Side-chain changes in a minibinder against a YbaK domain

The target was a bacterial YbaK/aminoacyl-tRNA synthetase-associated domain-containing protein.

Target sequence: MQKIYDTLKTLNIKYEEHDHPAVFTCVDAAKFYDKFPGARVKNLFLRNRKGDRHYLLIVSDNKTVDLKQLAQQFGEKQLSFASAERLMKYLHVTPGSVSALGLVYDTDLAVKILCDDSVQQHEQINLHPNINTKTITLTIADLLRYFGHTGHAVQFLPI

Starting binder: MKILARIIFKNDNGYKFKVYIYEEDDGLYARAFALDKDYENFQIRAEIEDDEDFEDFMEYVRYIV

Modelled complex:
């Protein structure tokens, strides 16, 4: 995860960071998430049927994600979740800590970024720095600069 | 639609999920619903072609926060 912070520093990206427990009771979870001012998102790491193409979907946490409908938008026969082994190989992360900031580790540009259009309705976004006990809040404009630096194009789509 | 299984469990981060395994005209599917109020709208639907698809789907649900 140090490469994530080094990259943010190199790009002079201003961000807020909050430490929190990885495991919340359901009673307390909403109170903790209210402290994070950006868009609430899920990060889904996906593969095609053959397993030779990978996608990271950034989606608002209030959406229904239908992987079959998503696959049809890209001409994939099927999209499935990628395994924990693939997560470690491409993003250097374990399940539960998946984050688009981890794309700094995808130096071969093997992962395509897909982003839910509704995320753009916010100025800021909340993401893990590849550890689920921290949340980083940064502007979406700065996140796009981050992806410009890593070399990843972002495709926005309706979800 | 033919429902083949219903699973209710608490994931490793303390969130409750309901997972349906079901058959439609064009294949077998899994659908996951968060049952905790603050997750109330997030849902995932995925086509399942083999055991590995199901295992990877459940791994995501197991660790989602």
């Amino acid at each position: 995860m140090q490469k994530i912070y080094d990259t943010l520093k190199t790009l002079n990206i201003k961000y807020e960071e909050h430490d929190h427990p990885a495991v919340f009771t359901c009673v307390d979870a909403a109170k903790f998430y209210d402290k994070f001012p950006g868009a609430r998102v899920k990060n889904l790491f996906l593969r095609n049927r053959k397993g030779d193409r990978h996608y990271l979907l950034i989606v608002s946490d209030n959406k229904t994600v239908d992987l079959k409908q998503l696959a049809q938008q890209f001409g994939e026969k099927q999209l499935s979740f990628a395994s924990a082994e693939r997560l470690m190989k491409y993003l250097h992360v374990t399940p539960g800590s998946v984050s688009a900031l981890g794309l700094v580790y995808d130096t071969d540009l093997a992962v395509k970024i897909l982003c839910d259009d509704s995320v753009q309705q916010h100025e800021q976004i909340n993401l893990h720095p590849n550890i689920n006990t921290k949340t980083i809040t940064l502007t979406i404009a700065d996140l796009l600069r981050y992806f410009g630096h890593t070399g990843h194009a972002v495709q926005f789509l309706p979800i | 639609m033919k429902i083949l299984a219903r699973i209710i469990f608490k994931n490793d981060n303390g969130y409750k999920f309901k997972v349906y395994i079901y058959e439609e005209d064009d294949g077998l599917y899994a659908r996951a619903f968060a049952l905790d109020k603050d997750y109330e709208n997030f849902q995932i639907r995925a086509e399942i072609e083999d055991d590995e698809d199901f295992e990877d789907f459940m791994e995501y649900v197991r660790y989602i926060v």

All structures and effects described here came from computer prediction, and none was measured in a laboratory.

The first variant was N41W+I44L+E49N+I64T. Binder N41 had grazed target D61 to K63, I44 and I64 had rested against target F81 and K42, respectively, and E49 had formed a salt bridge with target R49. The variant ranked far lower than the start. W41 lay against target C26, L44 kept its contact, N49 lost the bridge and T64 disengaged. Binder F42 also left target D61 and V65, suggesting that the bulky tryptophan had disturbed their shared loop.

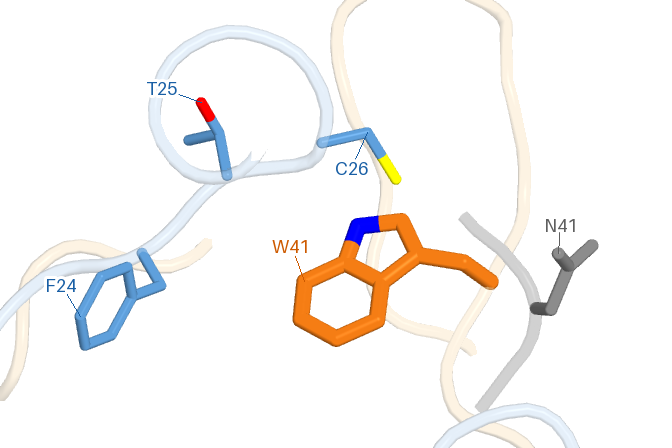
N41W near target F24, T25 and C26, with the old binder laid onto the new pose, the old side chain gray, the new one orange and target residues blue. Each close-up shows one of several predicted models, with close polar atoms joined by dashes; the text goes by what most predictions agree on, which may be fewer bonds.

In R31Y+F57L+E59R+Y63I, binder R31 had skimmed target T64, while three helix residues had covered target F81 (F57) and P95 (E59 and Y63). The combination was computed to be unfavorable. The helix kept those partners, but binder E47 and E49 lost contacts with target Q78. Smaller side chains at 57 and 63 may have covered the nonpolar surface less well.

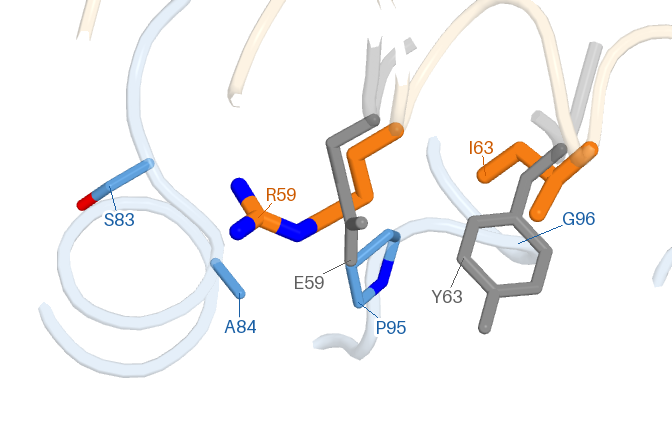
Y63I and E59R beside target S83, A84, P95 and G96.

D26Y+D36T+D38T+Y63W replaced binder D26, which paired with target K68, D36 and D38, both near target C26, and Y63, which leaned on target P95. Weaker binding was predicted. W63 extended to target G96, but Y26 and T36 made no lasting contact. Target K68 lost both its salt bridge to position 26 and its packing with binder Y29, a plausible cost.

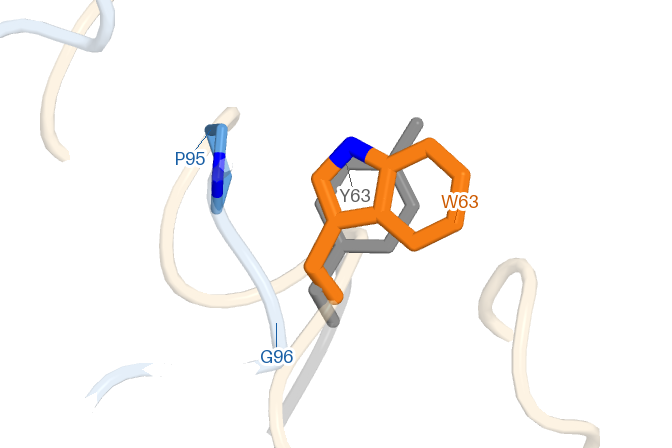
Y63W with target P95 and G96.

Next came N13M+Y39D+I44F+A46M. Binder N13 and Y39 had been marginal to the interface, whereas strand residues I44 and A46 had met target F81 and L67. This variant ranked much lower. M46 reached target S80 and F81, but the binder shifted and its F42 left target K42, D61 and V65. Two enlarged side chains probably crowded the strand out of position.

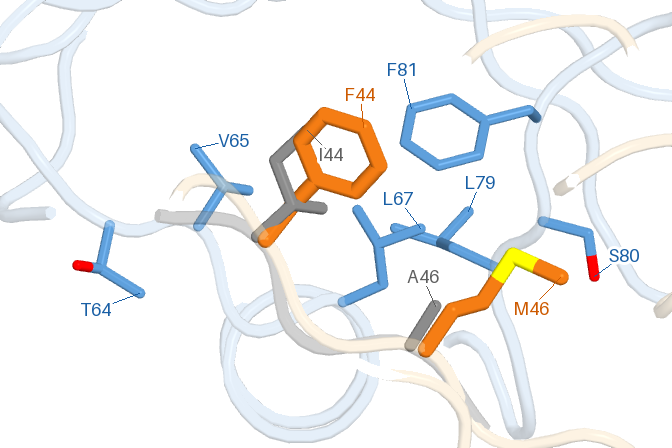
I44F and A46M among target V65, L67, S80 and F81.

N41T+D56Y altered binder N41 again, along with D56, which had a salt bridge to target R47 and touched target F81 and S83. It was predicted to be very harmful. Y56 added contact with target A82 but lost the bridge, and binder F42 again left target K42, D61 and V65. Although N41 itself touched little, it may have helped shape the loop that placed F42.

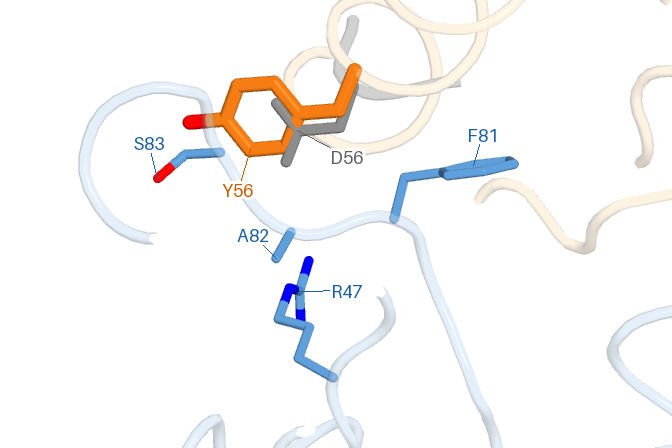
D56Y beside target R47, F81, A82 and S83.

D36N+F42L+E47V+Y63H changed F42 itself, whose ring sat among target K42, L44, V59, D61 and V65. Binder E47 had paired with target K68, and D36 and Y63 had touched target C26 and P95. The variant ranked lower. Of the ring's five partners, L42 retained only K42, and V47 could form no salt bridge. Leucine seemed a poor stand-in for the flat ring, though its effect was not isolated.

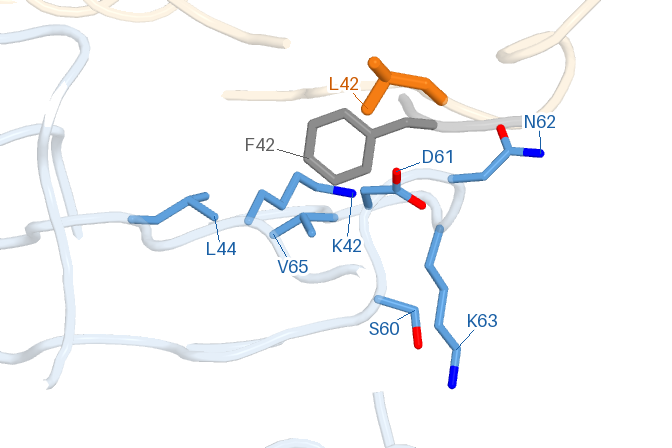
F42L among target K42, L44, D61, N62 and V65.

Y39R+N41Y+E47G+E49K replaced two lightly engaged binder loop residues, Y39 and N41, and the glutamates paired with target K68 and R49. The computed effect was strongly unfavorable, and the binder could not be placed reliably. Removing two acids and setting a lysine near target R49 likely worked against this positively charged patch.

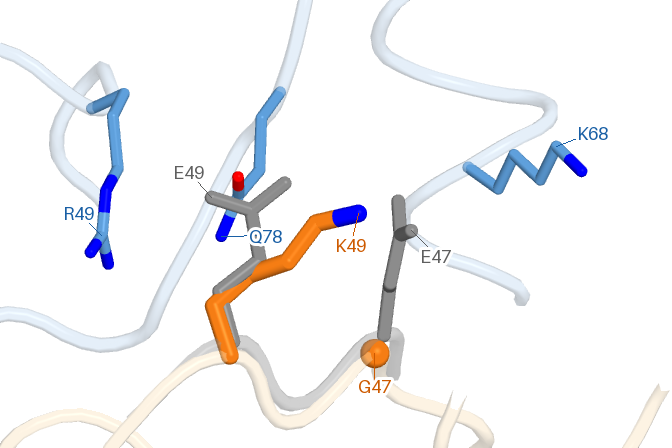
E49K and E47G near target R49, K68 and Q78.

In E40P+Y60F, binder E40 had lacked a steady partner, and Y60 had lain against target L44 and F81. The pair ranked far higher and became the best design so far, carrying both substitutions forward. P40 met target D61, F60 kept both partners, and binder I44 gained contact with target V65. Proline may have stiffened the loop leading to F42, and losing the hydroxyl may have suited a nonpolar site, but their shares could not be separated.

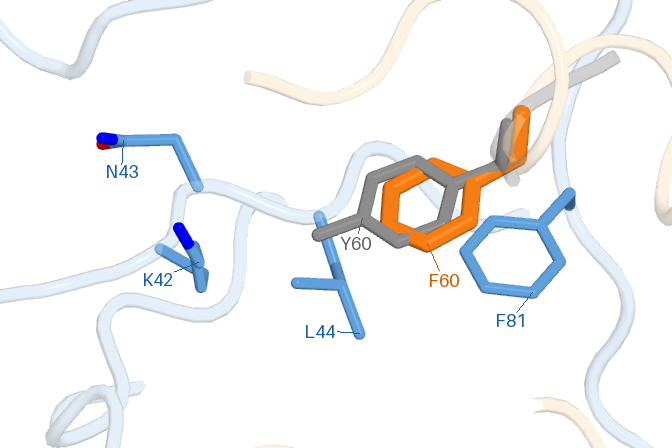
Y60F beside target K42, N43, L44 and F81.

N13L+Y29E+D38L+F42N was built on that design. Binder N13 had been peripheral, Y29 and D38 had hydrogen-bonded to target K68 and C26, and F42 had filled its pocket while making a backbone bond to target D61. Much weaker binding was predicted, with no dependable binding arrangement. A small, polar asparagine probably could not replace the ring, although two side-chain hydrogen bonds were also at stake.

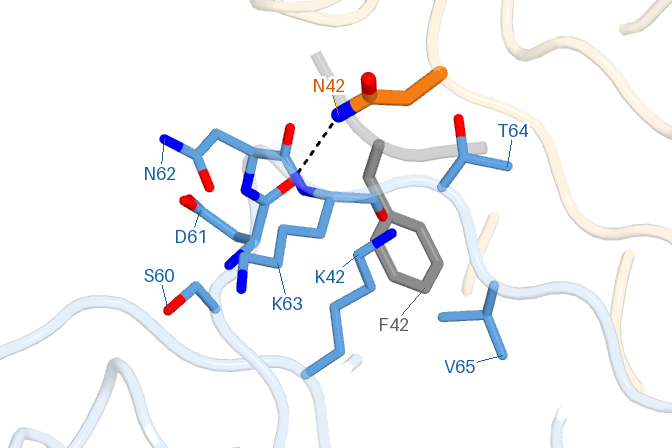
F42N near target K42, D61 and V65.

Y15F+D26K+F42Y+D50E touched the same pocket, along with binder Y15, bonded to the backbone of target F24, and D26 and D50, paired with target K68 and R49. It ranked far below the best design so far, and its placement was uncertain. The added hydroxyl at 42 may not have fitted, and K26 could have repelled target K68.

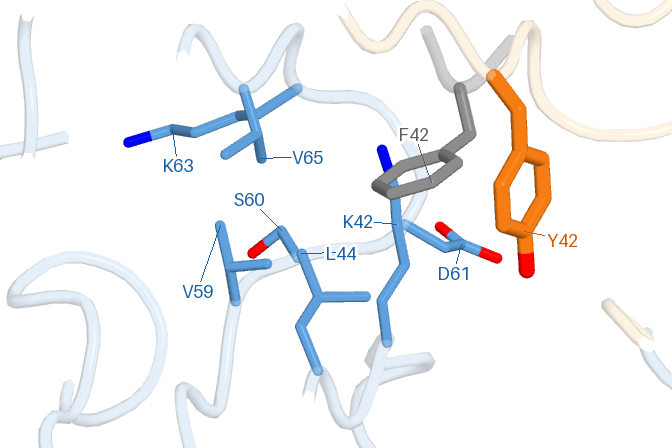
F42Y with target K42, L44, V59, D61 and V65.

The ring substitution recurred in F42Y+D50A+E52M+V65I. Binder D50 had paired with target R49, E52 had grazed target R47, and the terminal V65 had contacted target K42 and N132. This set was predicted to be very harmful and yielded no trustworthy complex. Two such results with different accompanying changes pointed toward Y42, perhaps because burying a hydroxyl without a partner is costly.

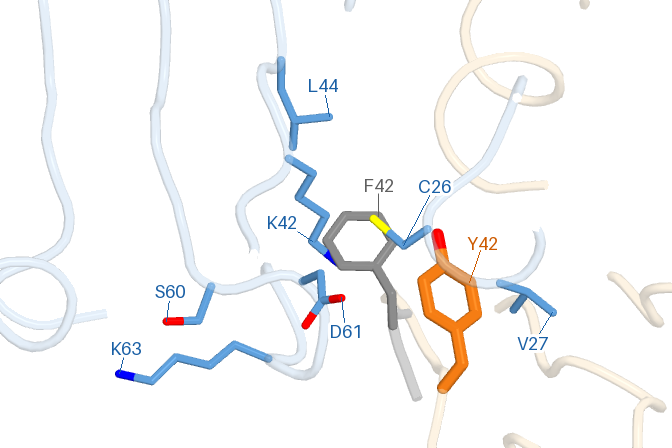
F42Y near target C26, K42, L44 and D61.

In Y29F+Q43S+E52W+F60Y, binder Y29 had bonded to target K68, Q43 had paired its backbone with target K63 and V65, E52 had brushed target R47, and F60 had covered target L44 and F81. The ranking fell sharply, and the binding mode was unresolved. Restoring tyrosine at 60 may have contributed, but the starting design had docked with it, so it was unlikely to be the whole cause.

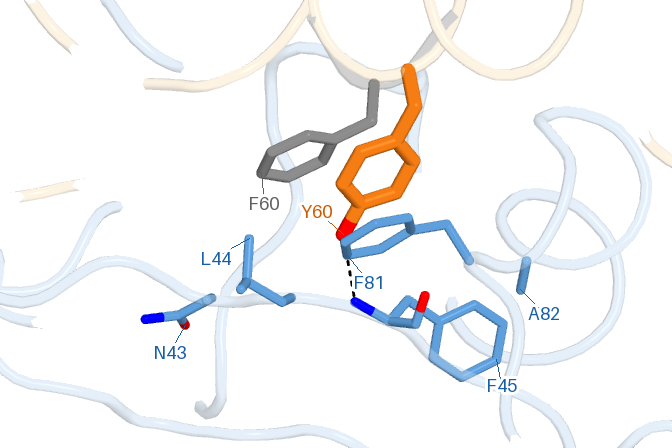
F60Y beside target N43, L44 and F81.

D50N+E59R replaced binder D50, the partner of target R49, and E59, which bonded to the backbone of target A84 and touched P95. It was predicted to be harmless, ranking about level, and was not kept. Both polar links disappeared, while R59 stayed against target P95. Those links thus seemed dispensable, and E59R was an unlikely sole cause of the second variant's decline.

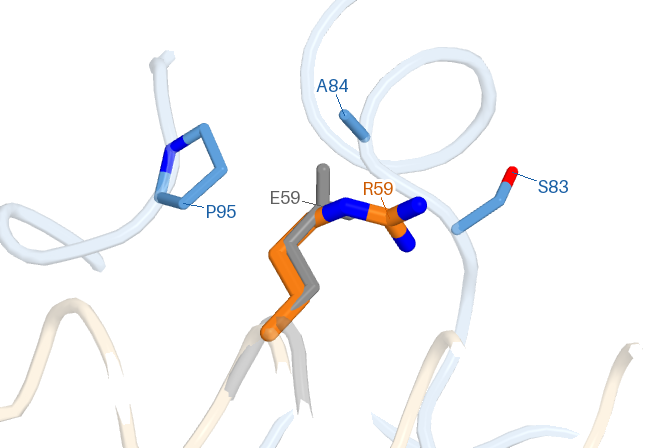
E59R with target S83, A84 and P95.

Y29W+Y39E+I44P+D50Q changed binder I44, nestled against target V65, L67 and F81, together with Y29, Y39 and D50, which had polar links to target K68, K42 and R49, respectively. It was computed to be highly unfavorable, with no clear docking position. Proline lacks an amide hydrogen and bends strands, so it probably disrupted the backbone pairing on either side of position 44.

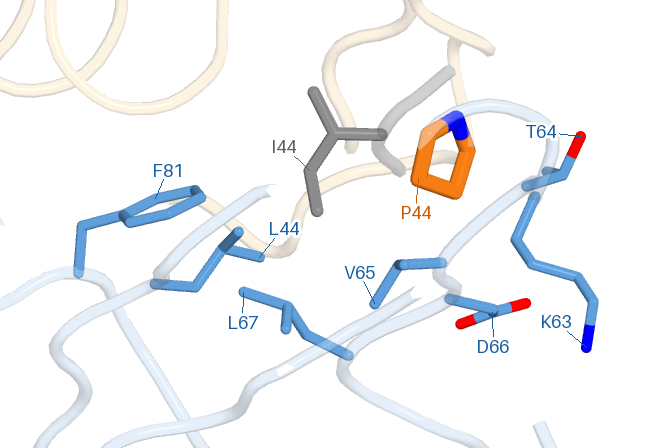
I44P near target V65, L67 and F81, with the variant laid onto the earlier design's pose.

E52L+D53L replaced two helix acids. Binder E52 had only skimmed target R47, but D53 had salt bridges to target R47 and R49 and hydrogen bonds to Q78 and S80. The variant ranked lower. L53 made only glancing contacts, and binder E47 lost its links to target K68 and Q78. A nonpolar side chain evidently could not sustain this polar network.

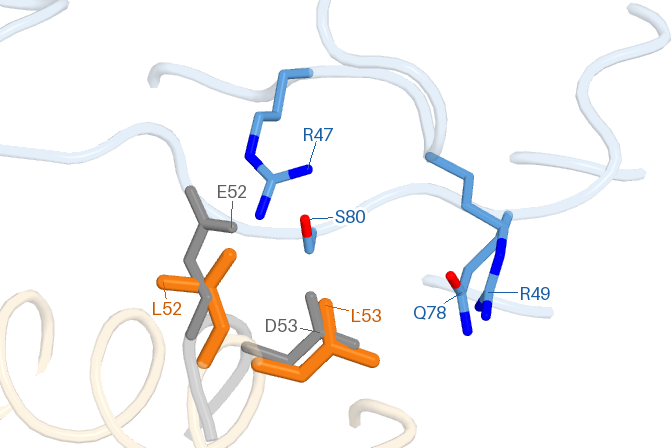
D53L and E52L near target R47, R49, Q78 and S80.

In Y20D+Q43R+E49Q+I64D, binder Y20 had no steady contact, Q43 lay along target K63 to V65, E49 paired with target R49, and I64 touched target K42. The variant was predicted to bind more tightly and became the best design so far, with all four substitutions retained. D20 stayed clear of the target, and R43 preserved the backbone pairing. Q49 traded its salt bridge for a hydrogen bond to target Q78, while D64 bonded to the backbone of target G96 and touched V98. These new bonds may explain the gain, though neither was tested alone.

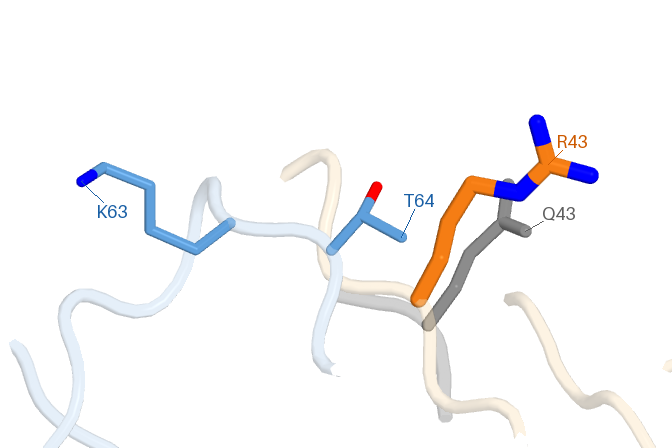
Q43R beside target K63 and T64.

E52Q+D53N turned two acids of this new design into amides: binder E52, at the fringe of target R47, and D53, linked to target R47, R49, Q78 and S80. Binding was predicted to weaken. N53 lost those bonds despite its similar shape, and binder E47 again parted from target K68. Together with the leucine result, this suggested that the charge at 53 mattered, although E52 changed both times.

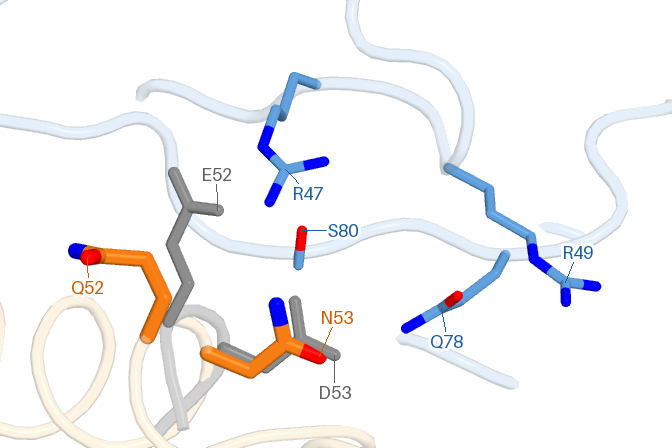
D53N and E52Q near target R47, R49, Q78 and S80.

G14A+I44A+Q49L+V65A altered binder G14 and V65, which grazed target V23 and K42, I44, which rested on target V65 and F81, and Q49, which bonded to target Q78. It ranked below the best design so far. A44 no longer reached target F81, and L49 kept its packing but lost the hydrogen bond. Either loss could account for the decline.

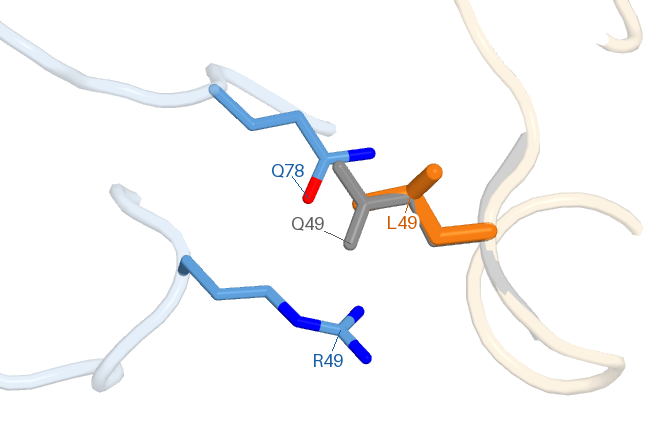
Q49L with target R49 and Q78.

The best design overall carried Y20D+E40P+Q43R+E49Q+Y60F+I64D. It ranked far higher than the start, and its interface was predicted with confidence.

Final binder: MKILARIIFKNDNGYKFKVDIYEEDDGLYARAFALDKDYPNFRIRAEIQDDEDFEDFMEFVRYDV

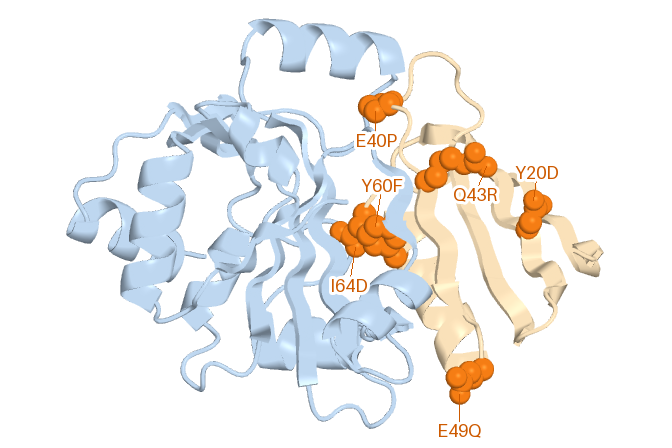
The final complex, with the target pale blue, the binder pale orange and side chains that differ from the start as orange spheres.

The predictions favored a binder whose residues 43 to 45 pair as a strand with the backbone of target K63, V65 and L67. Alongside, they favored phenylalanine at binder 42, among target K42, V59, D61 and V65, preceded by P40 and N41. The nonpolar surface around target L44, V65, L67 and F81 was best served by binder I44, A46, F57 and F60, with Y63 over target P95. The target's basic patch called for acids, chiefly binder D53 facing R47 and R49, and probably E47 facing K68. Polar Q49 and D64 suited target Q78 and G96, while the acids at binder 50 and 59 seemed optional.

Most substitutions came in groups, so these preferences remain inferences. On that footing, the predictions argued against replacing binder N41 or F42, even with tyrosine, against proline, alanine or extra bulk at 44, and against neutralizing D53 or facing the target's basic patch with lysine.